# Shaping a helical minibinder against a transposase

The site on this transposase from Candidatus Magnetobacterium casensis is a mostly helical surface where aliphatic and aromatic side chains lie among polar and charged ones. A binder has to cover the greasy parts without stripping water from polar groups that then find no partner.

The target, possibly one domain of the full protein: MLLESISWLAGNIQRVLFPELEEILTDSITKKQKQLVTILEIVQIERHMWWVDSQCIGRKLKERYAIGRAFVAKVVYNYPTTSLLIESLKTMPNLRKICGFAKIQDIPSESTFSRAFAEYALHGIGDKVHEALIKEYLR

The starting binder, 68 residues long with two helices at the interface: HRKKLSPEELEAKAKERSQALDDIFARFKEKMEALKNPSKKDGEDILTQQGKEIVAVLNEMIEVAEAQ

Co-folded model of the target and the binder:
């Protein structure tokens, strides 16, 4: 049920969502960063990347998932360009770690992001997320 | 650590949140239907707009959940 799912998430934001992140975060987490983590947990964008699962393994798979989370971050922060997203990832350690980039060196080039975002659009990931949310939360 | 609410208060809050979430999902469905036919934009711009609408709905749901 939708209310139970949202109540569970609200009750667990303070306990479950942050224990593993607290170990890797270098600064106190901001309100916007908490919002991003909550949205990432609800959306679970990596679950909708079926074509990546069949084509990639290991470190490359983790990179593709992290780029997906960075797209969600771009939307949540309302960054108008991929260049601004990358600048933010390079200057905010907690933001890049939330997405799955441990170090600045792990952040791909702008062209890599742009190709991945076009690929996500081609595979209709927005429609897949929409369908999943409707099924999970619509009675 | 938590305040204890009466059963009547808990039920009233549950109904209020359920109604708010139903309204949010109705708007979500409406907005997503409007976005499915934007034939004039490239794929990334369409995905970004879809993402913005999804995030807006989710933020409302989160605020309702946290306001309890």
């Amino acid at each position: 049920m939708l209310l139970e799912s949202i109540s569970w998430l609200a009750g667990n934001i303070q306990r479950v969502l942050f224990p593993e992140l607290e170990e890797i975060l270098t600064d106190s987490i901001t309100k916007k960063q908490k919002q991003l983590v909550t949205i990432l947990e609800i959306v679970q964008i990596e679950r909708h990347m079926w074509w990546v699962d069949s084509q990639c393994i290991g470190r490359k798979l983790k990179e593709r998932y992290a780029i997906g989370r960075a797209f969600v971050a771009k939307v949540v922060y309302n960054y108008p360009t991929t260049s601004l997203l990358i600048e933010s990832l390079k200057t905010m350690p907690n933001l890049r770690k939330i997405c799955g980039f441990a170090k600045i060196q792990d952040i791909p080039s702008e062209s890599t992001f742009s190709r991945a975002f076009a690929e996500y659009a081609l595979h209709g990931i927005g429609d897949k997320v929409h369908e999943a949310l409707i099924k999970e939360y619509l009675r | 650590h938590r305040k204890k609410l009466s059963p009547e208060e808990l039920e009233a809050k549950a109904k209020e949140r359920s109604q708010a979430l139903d309204d949010i999902f109705a708007r979500f469905k409406e907005k997503m239907e409007a976005l499915k036919n934007p034939s004039k934009k490239d794929g990334e711009d369409i995905l970004t707009q879809q993402g913005k609408e999804i995030v807006a709905v989710l933020n409302e749901m989160i605020e309702v959940a946290e306001a309890q």

Every structure and every effect on binding described here is computed, and none is measured. Each step edits the incumbent, the best design so far. Target residues are always labelled as such, and all others belong to the binder.

## Step 1: S18K and F28Y

Modeling suggests that, with S18K and F28Y, the binder gains affinity for the target. In helix 1, S18 has no lasting contact, whereas the longer K18 reaches target I134 and R139. F28 lies against target H130, L133 and I134, but Y28 has no stable partner, and L21 picks up target I134 and L138. The gain may reflect helix 1 settling differently, though neither edit can be credited alone. Both are carried forward.

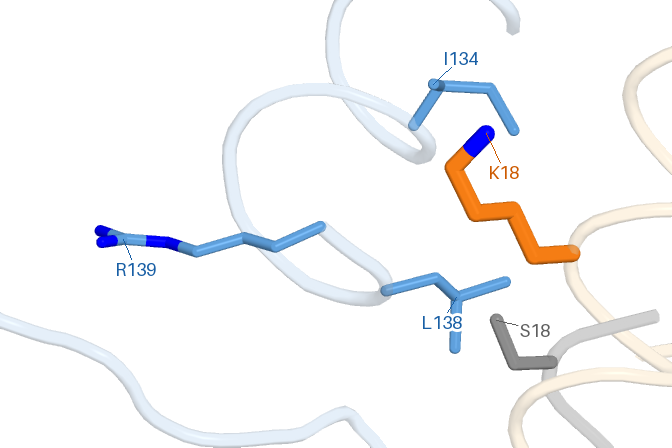
S18K near target I134, L138 and R139, with the old binder laid onto the new pose, the old side chain gray, the new one orange and target residues blue. These views use one predicted model apiece and draw its polar contacts as dashes; the text follows the consensus of the predictions, so the two can differ.

## Step 2: T48W and L58Y

From what the model says, T48W with L58Y likely has little effect on binding. In helix 2, T48 only grazes target F71 and V75, while W48 spreads over target K74, V75, N78, Y79 and P80 and hydrogen-bonds to the backbone there. Y58 keeps target I42 but trades target I39 for L133. Contacts lost by L21 and L47 may offset the added surface. The incumbent stays.

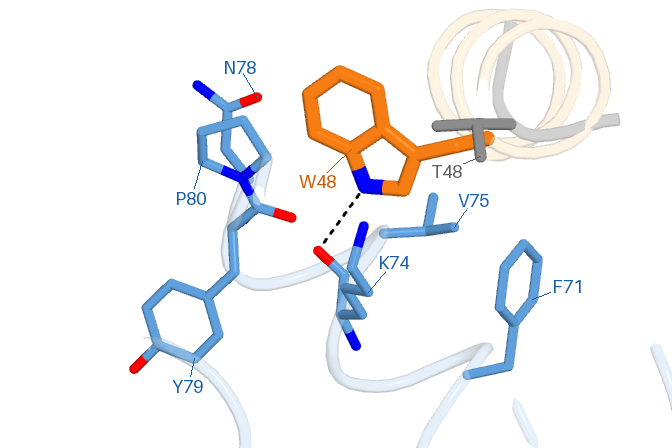
T48W with target F71, K74, V75, N78, Y79 and P80.

## Step 3: I54N and V55D

If I54N with V55D is tested, it should come out far behind the incumbent. V55, in helix 2, sits against target I39, V75 and V76, and I54 brushes target L133. The variant cannot be placed reliably on the target. Burying a carboxylate among those nonpolar side chains is a plausible cause, although I54N may contribute. Neither edit is kept.

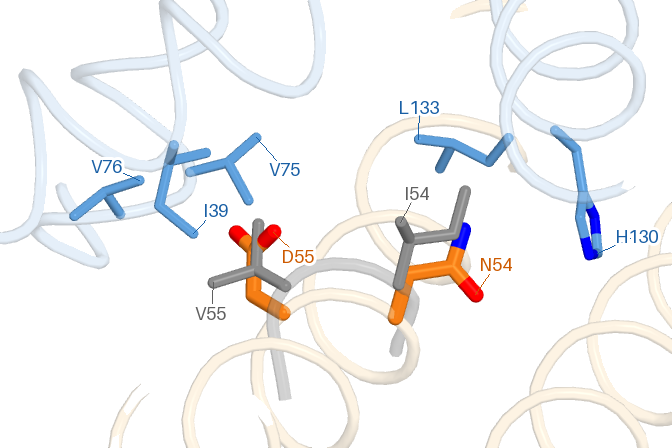
V55D and I54N laid onto the earlier pose, with target I39, V75, V76, H130 and L133.

## Step 4: G43L

G43L versus the incumbent: predicted binding is much stronger. G43, in helix 2, has no side chain and only skims target A121. Leucine reaches target A118 and L122, probably filling an empty hydrophobic space, and it also favors a helix more than glycine does. This edit is made alone, so the gain is its own, and it joins the incumbent.

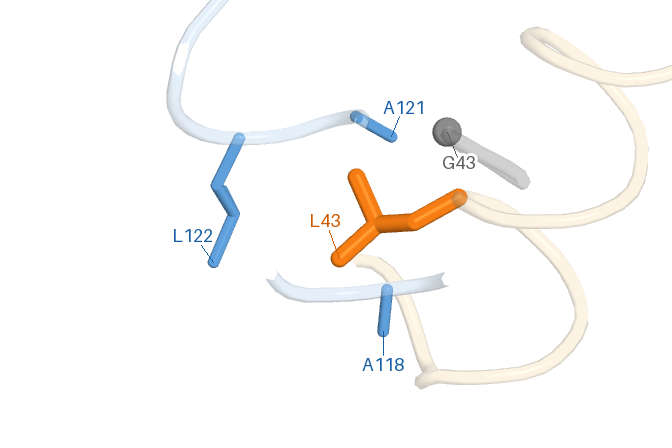
G43L with target A118, A121 and L122.

## Step 5: L21I, D22S, K40V and N59Y

In the L21I, D22S, K40V and N59Y variant, modelled recognition of the target is poorer. L21 rests on target L133, I134 and L138, whereas I21 meets target H130 instead, and S22 loses the hydrogen bond from D22 to that histidine. V40 exchanges target R115 for S114. Y59 gives up a hydrogen bond to target Q35 for one to the backbone of target V76. The helix 1 losses are likely culprits, but are not isolated here. The set is dropped.

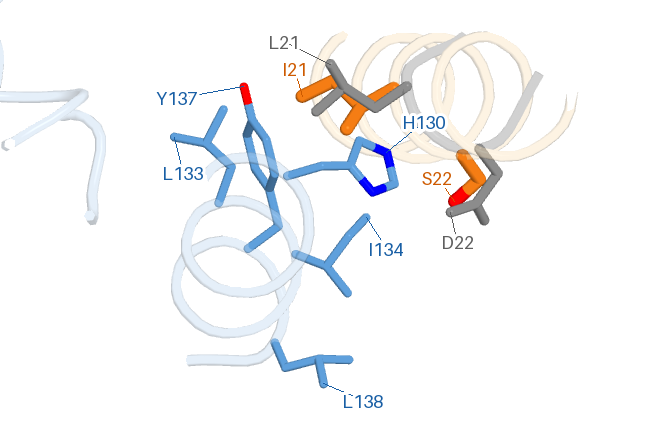
L21I and D22S with target H130, L133, I134, Y137 and L138.

## Step 6: L21F, F25I, K40P and L43G

As a result of L21F, F25I, K40P and L43G, predicted affinity falls. The binder shifts, with F21 moving to target L3 and position 25 leaving target D127 and H130 for L138. P40 loses hold of target R115 and A118, and the salt bridge from E44 to target K74 disappears. Reversing step 4 probably explains part of the loss, and proline may disturb helix 2. The incumbent stands.

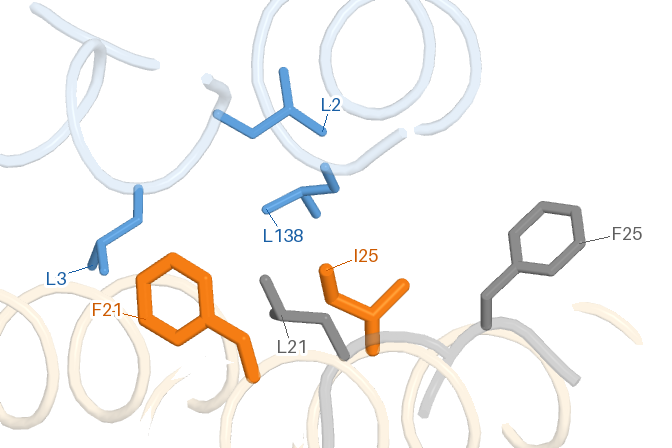
L21F and F25I with target L2, L3 and L138, the old binder laid onto the new pose.

## Step 7: N59Y

Modeling suggests that, with N59Y alone, the binder retains about the same affinity. The hydrogen bond from N59 to target Q35 gives way to packing against target Q35 and I39, while V55 loses target V76. This looks like an even trade, which points to the other edits as the trouble in step 5. N59 stays.

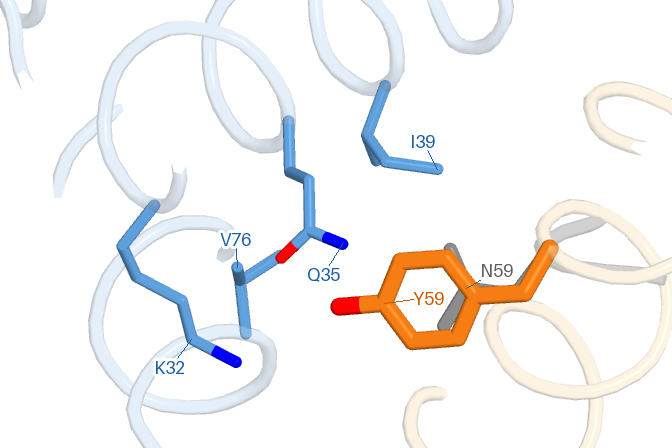
N59Y with target K32, Q35, I39 and V76.

## Step 8: K18I, F25H, T48S and K52R

From what the model says, combining K18I, F25H, T48S and K52R likely leaves binding much as it is. Position 18 moves from target I134 to Y137. H25 still lies on target D127 and H130 and adds a hydrogen bond to the aspartate, while R52 loses the one K52 makes to target N78. S48 is as marginal as T48. Small gains and losses may cancel, and nothing is carried forward.

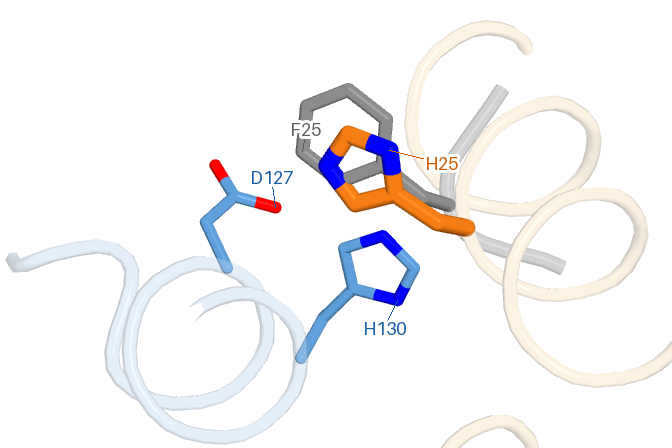
F25H with target D127 and H130.

## Step 9: R17Y, D22K, L43F and L58I

If R17Y, D22K, L43F and L58I are tested together, they should fall far behind the incumbent. No trustworthy complex emerges, so only the old contacts offer clues. R17 lies on target L138, D22 bonds to target H130, and both leucines occupy hydrophobic patches, L58 on target I39, I42 and L133. The charge reversal or the altered shapes at 43 and 58 could each be responsible. None is kept.

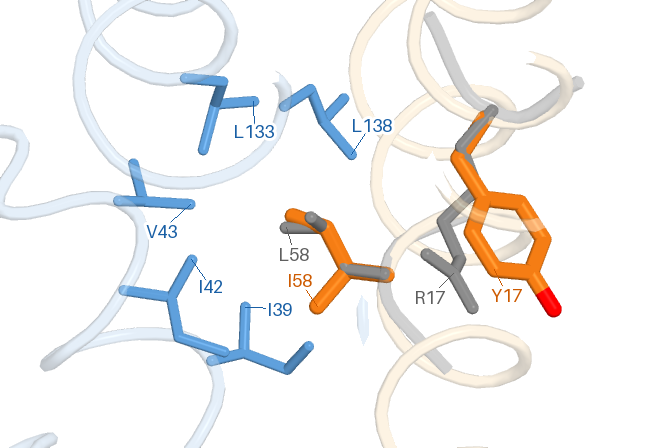
L58I and R17Y laid onto the earlier pose, with target I39, I42, V43, L133 and L138.

## Step 10: L21H

L21H versus the incumbent: computed binding is much weaker. Histidine forms hydrogen bonds to target H130 and Y137 but abandons the leucine's patch of target L133, I134 and L138. K18 also loses target I134, and D22 its bond to target H130. The new polar contacts apparently cannot pay for the lost packing and the disturbed neighbors. L21 stays.

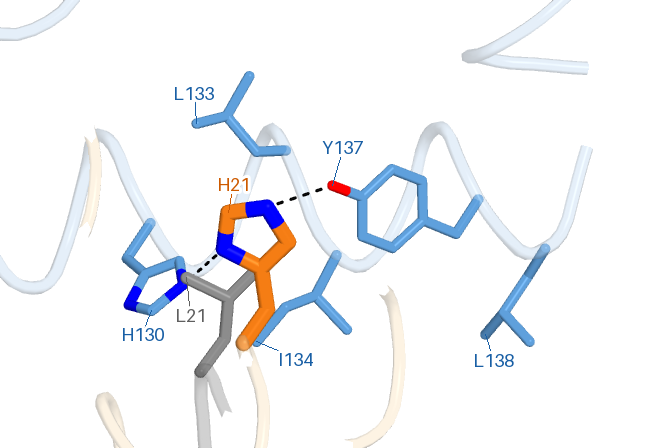
L21H with target H130, L133, I134, Y137 and L138.

## Step 11: D22H

In the D22H variant, predicted recognition is poorer. H22 leans on target I134 instead of bonding to target H130, which now meets I24, Q50 and I54. L21, V55 and M61 each lose some hydrophobic contact. The aspartate's bond may therefore help hold both helices in register on the target. D22 is retained.

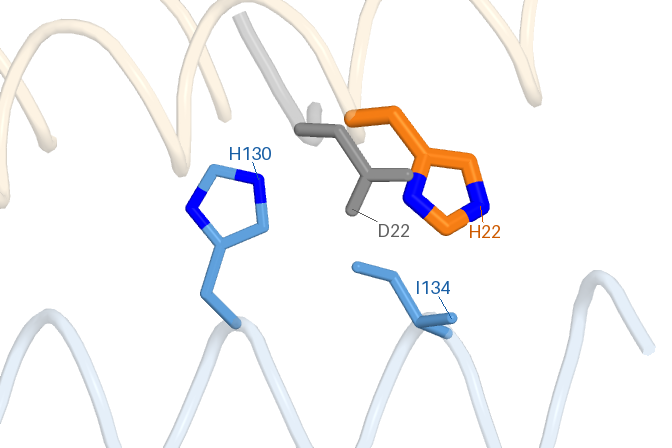
D22H with target H130 and I134.

## Step 12: L21Y, D22T, F25Y and N59L

As a result of L21Y, D22T, F25Y and N59L, much of the predicted affinity is lost. Y21 makes only glancing contact with target L133 and I134, and T22 lacks the bond to target H130. Y25 adds a hydrogen bond to target E131, and L59 replaces its bond to target Q35 with packing. Given steps 10 and 11, positions 21 and 22 are the likeliest causes. The incumbent is unchanged.

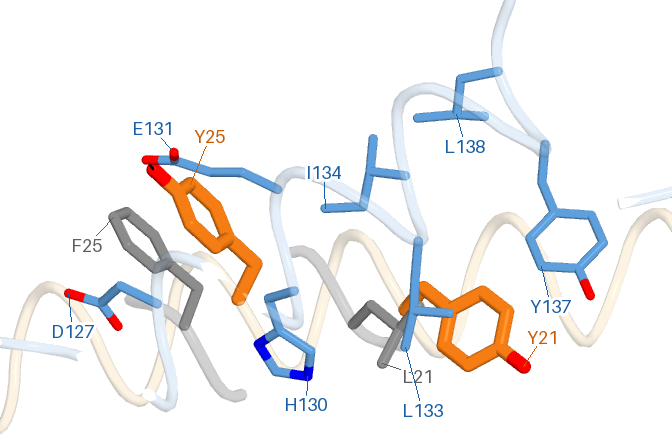
L21Y and F25Y with target D127, H130, E131, L133, I134, Y137 and L138.

## Step 13: K18A, F25N, M32L and G51M

Modeling suggests that, with K18A, F25N, M32L and G51M, the binder roughly keeps its affinity. A18 meets target L138 in place of I134, N25 hydrogen-bonds to target D127 and H130, and position 32 remains peripheral. G51 hardly reaches target V75, whereas M51 extends to target V43, F71 and V75. There is evidently room at 51, though the contacts do not explain why no gain follows. The edits are set aside.

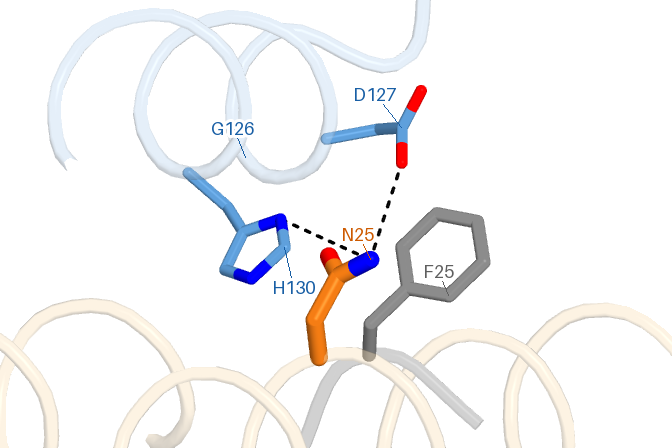
F25N with target G126, D127 and H130.

## Step 14: K18Y, K52P, V55Y and A65Y

From what the model says, K18Y, K52P, V55Y and A65Y together likely diminish binding severely. The variant has no dependable binding geometry. Proline in the middle of helix 2 could break the helix while removing the bond from K52 to target N78. Tyrosine may be too large where V55 meets target I39, V75 and V76, or where A65 meets target I6. The causes cannot be separated, and the set is discarded.

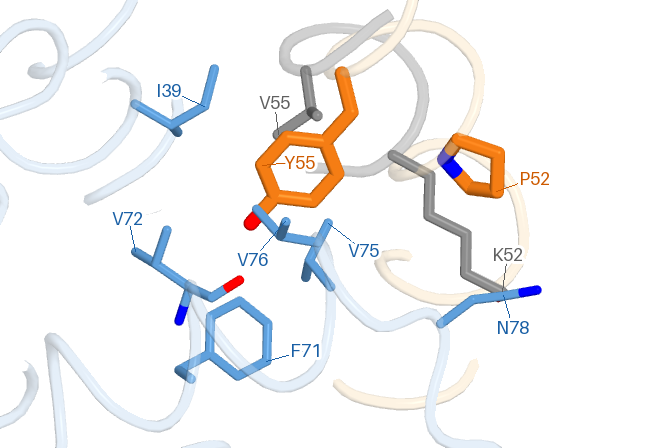
V55Y and K52P laid onto the earlier pose, with target I39, F71, V72, V75, V76 and N78.

## Step 15: L21R, L47Y, M61Q and I62P

If L21R, L47Y, M61Q and I62P are tested together, they should trail the incumbent by a wide margin. The model finds no convincing placement. Each edit replaces a hydrophobic contact residue, including L47 against target F71, Y120, A121 and I125, and M61 and I62 around target I42. Added charge and polarity, plus a proline within a helix, probably undermine several patches at once. The incumbent stays.

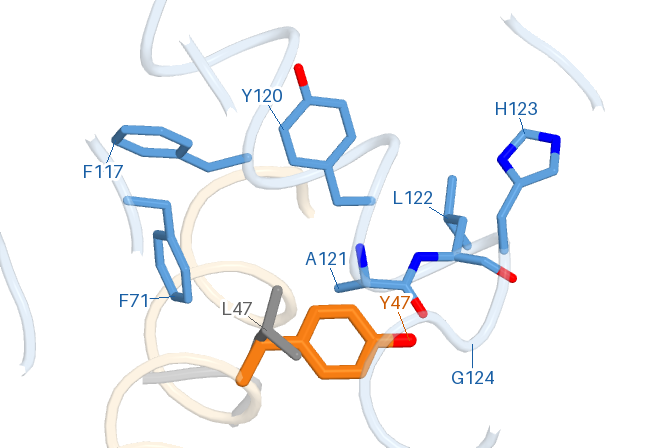
L47Y laid onto the earlier pose, with nearby target residues including F71, F117, Y120 and A121.

## Step 16: M32A and L47F

M32A with L47F versus the incumbent: expected binding is weaker. F47 touches target F71, Y120, A121 and I125 just as leucine does, and A32 loses only a faint contact with target A121. The contacts do not explain the decline. The ring may fit less well, or M32 may support the binder's own fold. Neither edit is kept.

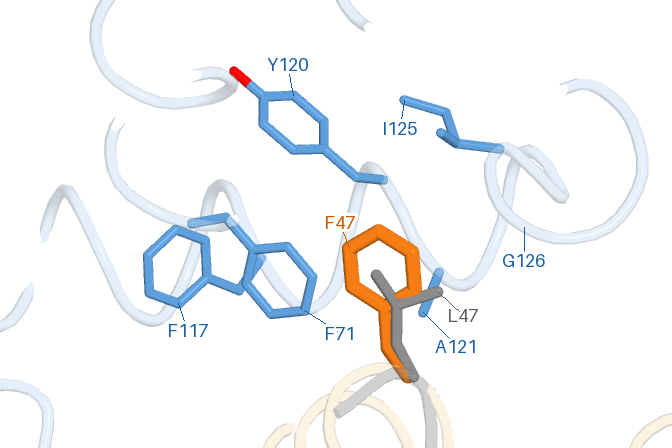
L47F with target F71, F117, Y120, A121, I125 and G126.

## Step 17: F25L and Q50F

In the F25L and Q50F variant, modelled recognition is intact. L25 keeps the contacts with target D127 and H130, and F50 lies on target G126 as glutamine does. A salt bridge appears between K29 and target D127, while M61 loses target I42. Both edited positions seem tolerant, but with no clear gain the incumbent remains.

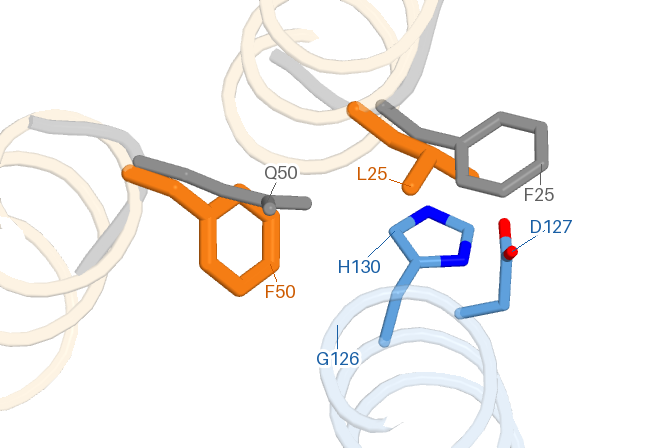
F25L and Q50F with target G126, D127 and H130.

## Step 18: A14S, R17Y, K40D and G51F

As a result of A14S, R17Y, K40D and G51F, predicted affinity is gained. Where glycine offers almost nothing, F51 nestles among target I45, F71, V75, I125, G126 and V129. Y17 keeps target L138 and adds target L3, S14 brushes the same pair, and D40 keeps target A118 but leaves R115. Filling the hydrophobic hollow at 51 is the most conspicuous change, although no variant isolates it. All four edits enter the incumbent.

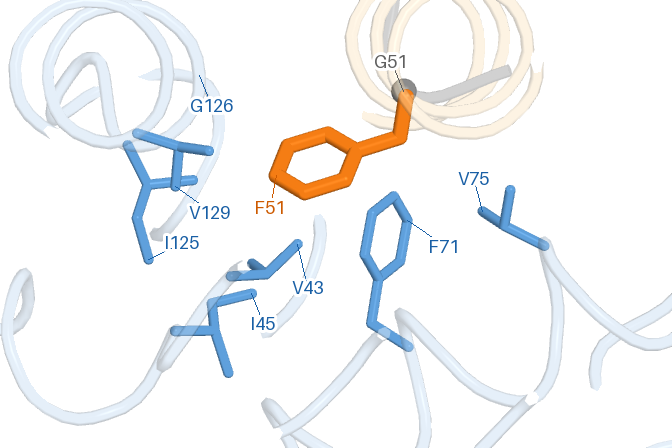
G51F with target V43, I45, F71, V75, I125, G126 and V129.

## Step 19: Y17F, F25H, L43A and K52R

Modeling suggests that, with Y17F, F25H, L43A and K52R, the binder holds about the same affinity. F17 loses target L3, H25 gains a hydrogen bond to target D127, and R52 lacks the one to target N78. A43 retains target L122 but not A118. Alanine may preserve enough of leucine's packing and helical preference in this setting, or the other edits may compensate. These edits are not adopted.

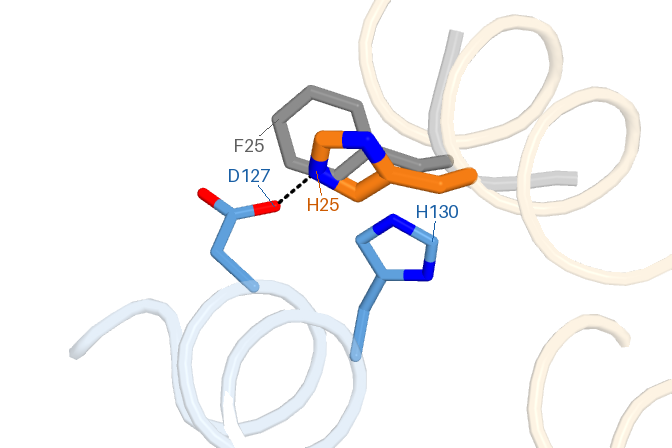
F25H with target D127 and H130.

## The resulting design

The best design is that of step 18, which carries A14S, R17Y, S18K, F28Y, K40D, G43L and G51F. Its interface is modelled with confidence, and it is predicted to bind far better than the start.

Its sequence: HRKKLSPEELEAKSKEYKQALDDIFARYKEKMEALKNPSDKDLEDILTQQFKEIVAVLNEMIEVAEAQ

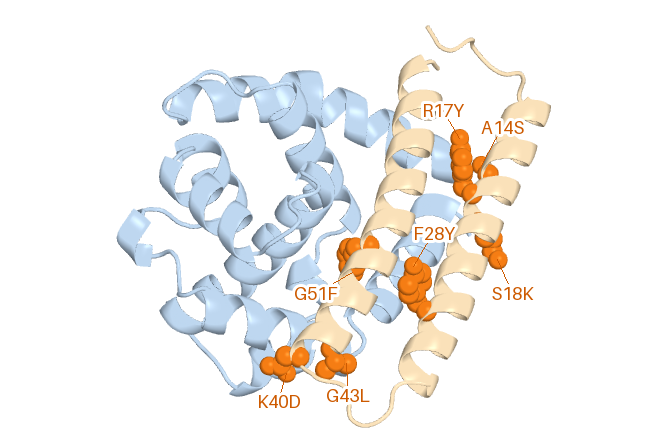
The whole final complex, with the target pale blue, the binder pale orange and side chains that differ from the start as orange spheres.

## What this target wants from a binder

The predictions favor a well-filled hydrophobic face on helix 2. L43 covers target A118 and L122, L47 and F51 gather around target F71 and I125, and V55, L58 and I62 extend the face across target V75, I39 and I42. Interface glycines are worth replacing: leucine at 43 gives the clearest gain, and phenylalanine at 51 belongs to an improved set. Alongside this face, E44 pairs with target K74, K52 with target N78 and N59 with target Q35, though the last two bonds appear replaceable.

On helix 1, the predictions favor leucine at 21 against target L133 and I134, and aspartate at 22 bonded to target H130. Every variant that changes either fares worse. Position 25 accepts aromatic, aliphatic or polar side chains, and 18, 48 and 50 also show latitude.

The models disfavor polar or bulky replacements at 21, and sets that put charge or a large ring at 55, an aromatic at 47 or proline in helix 2. Extra hydrogen bonds or contacts do not by themselves improve predicted binding, least of all when they displace nonpolar packing that already fits.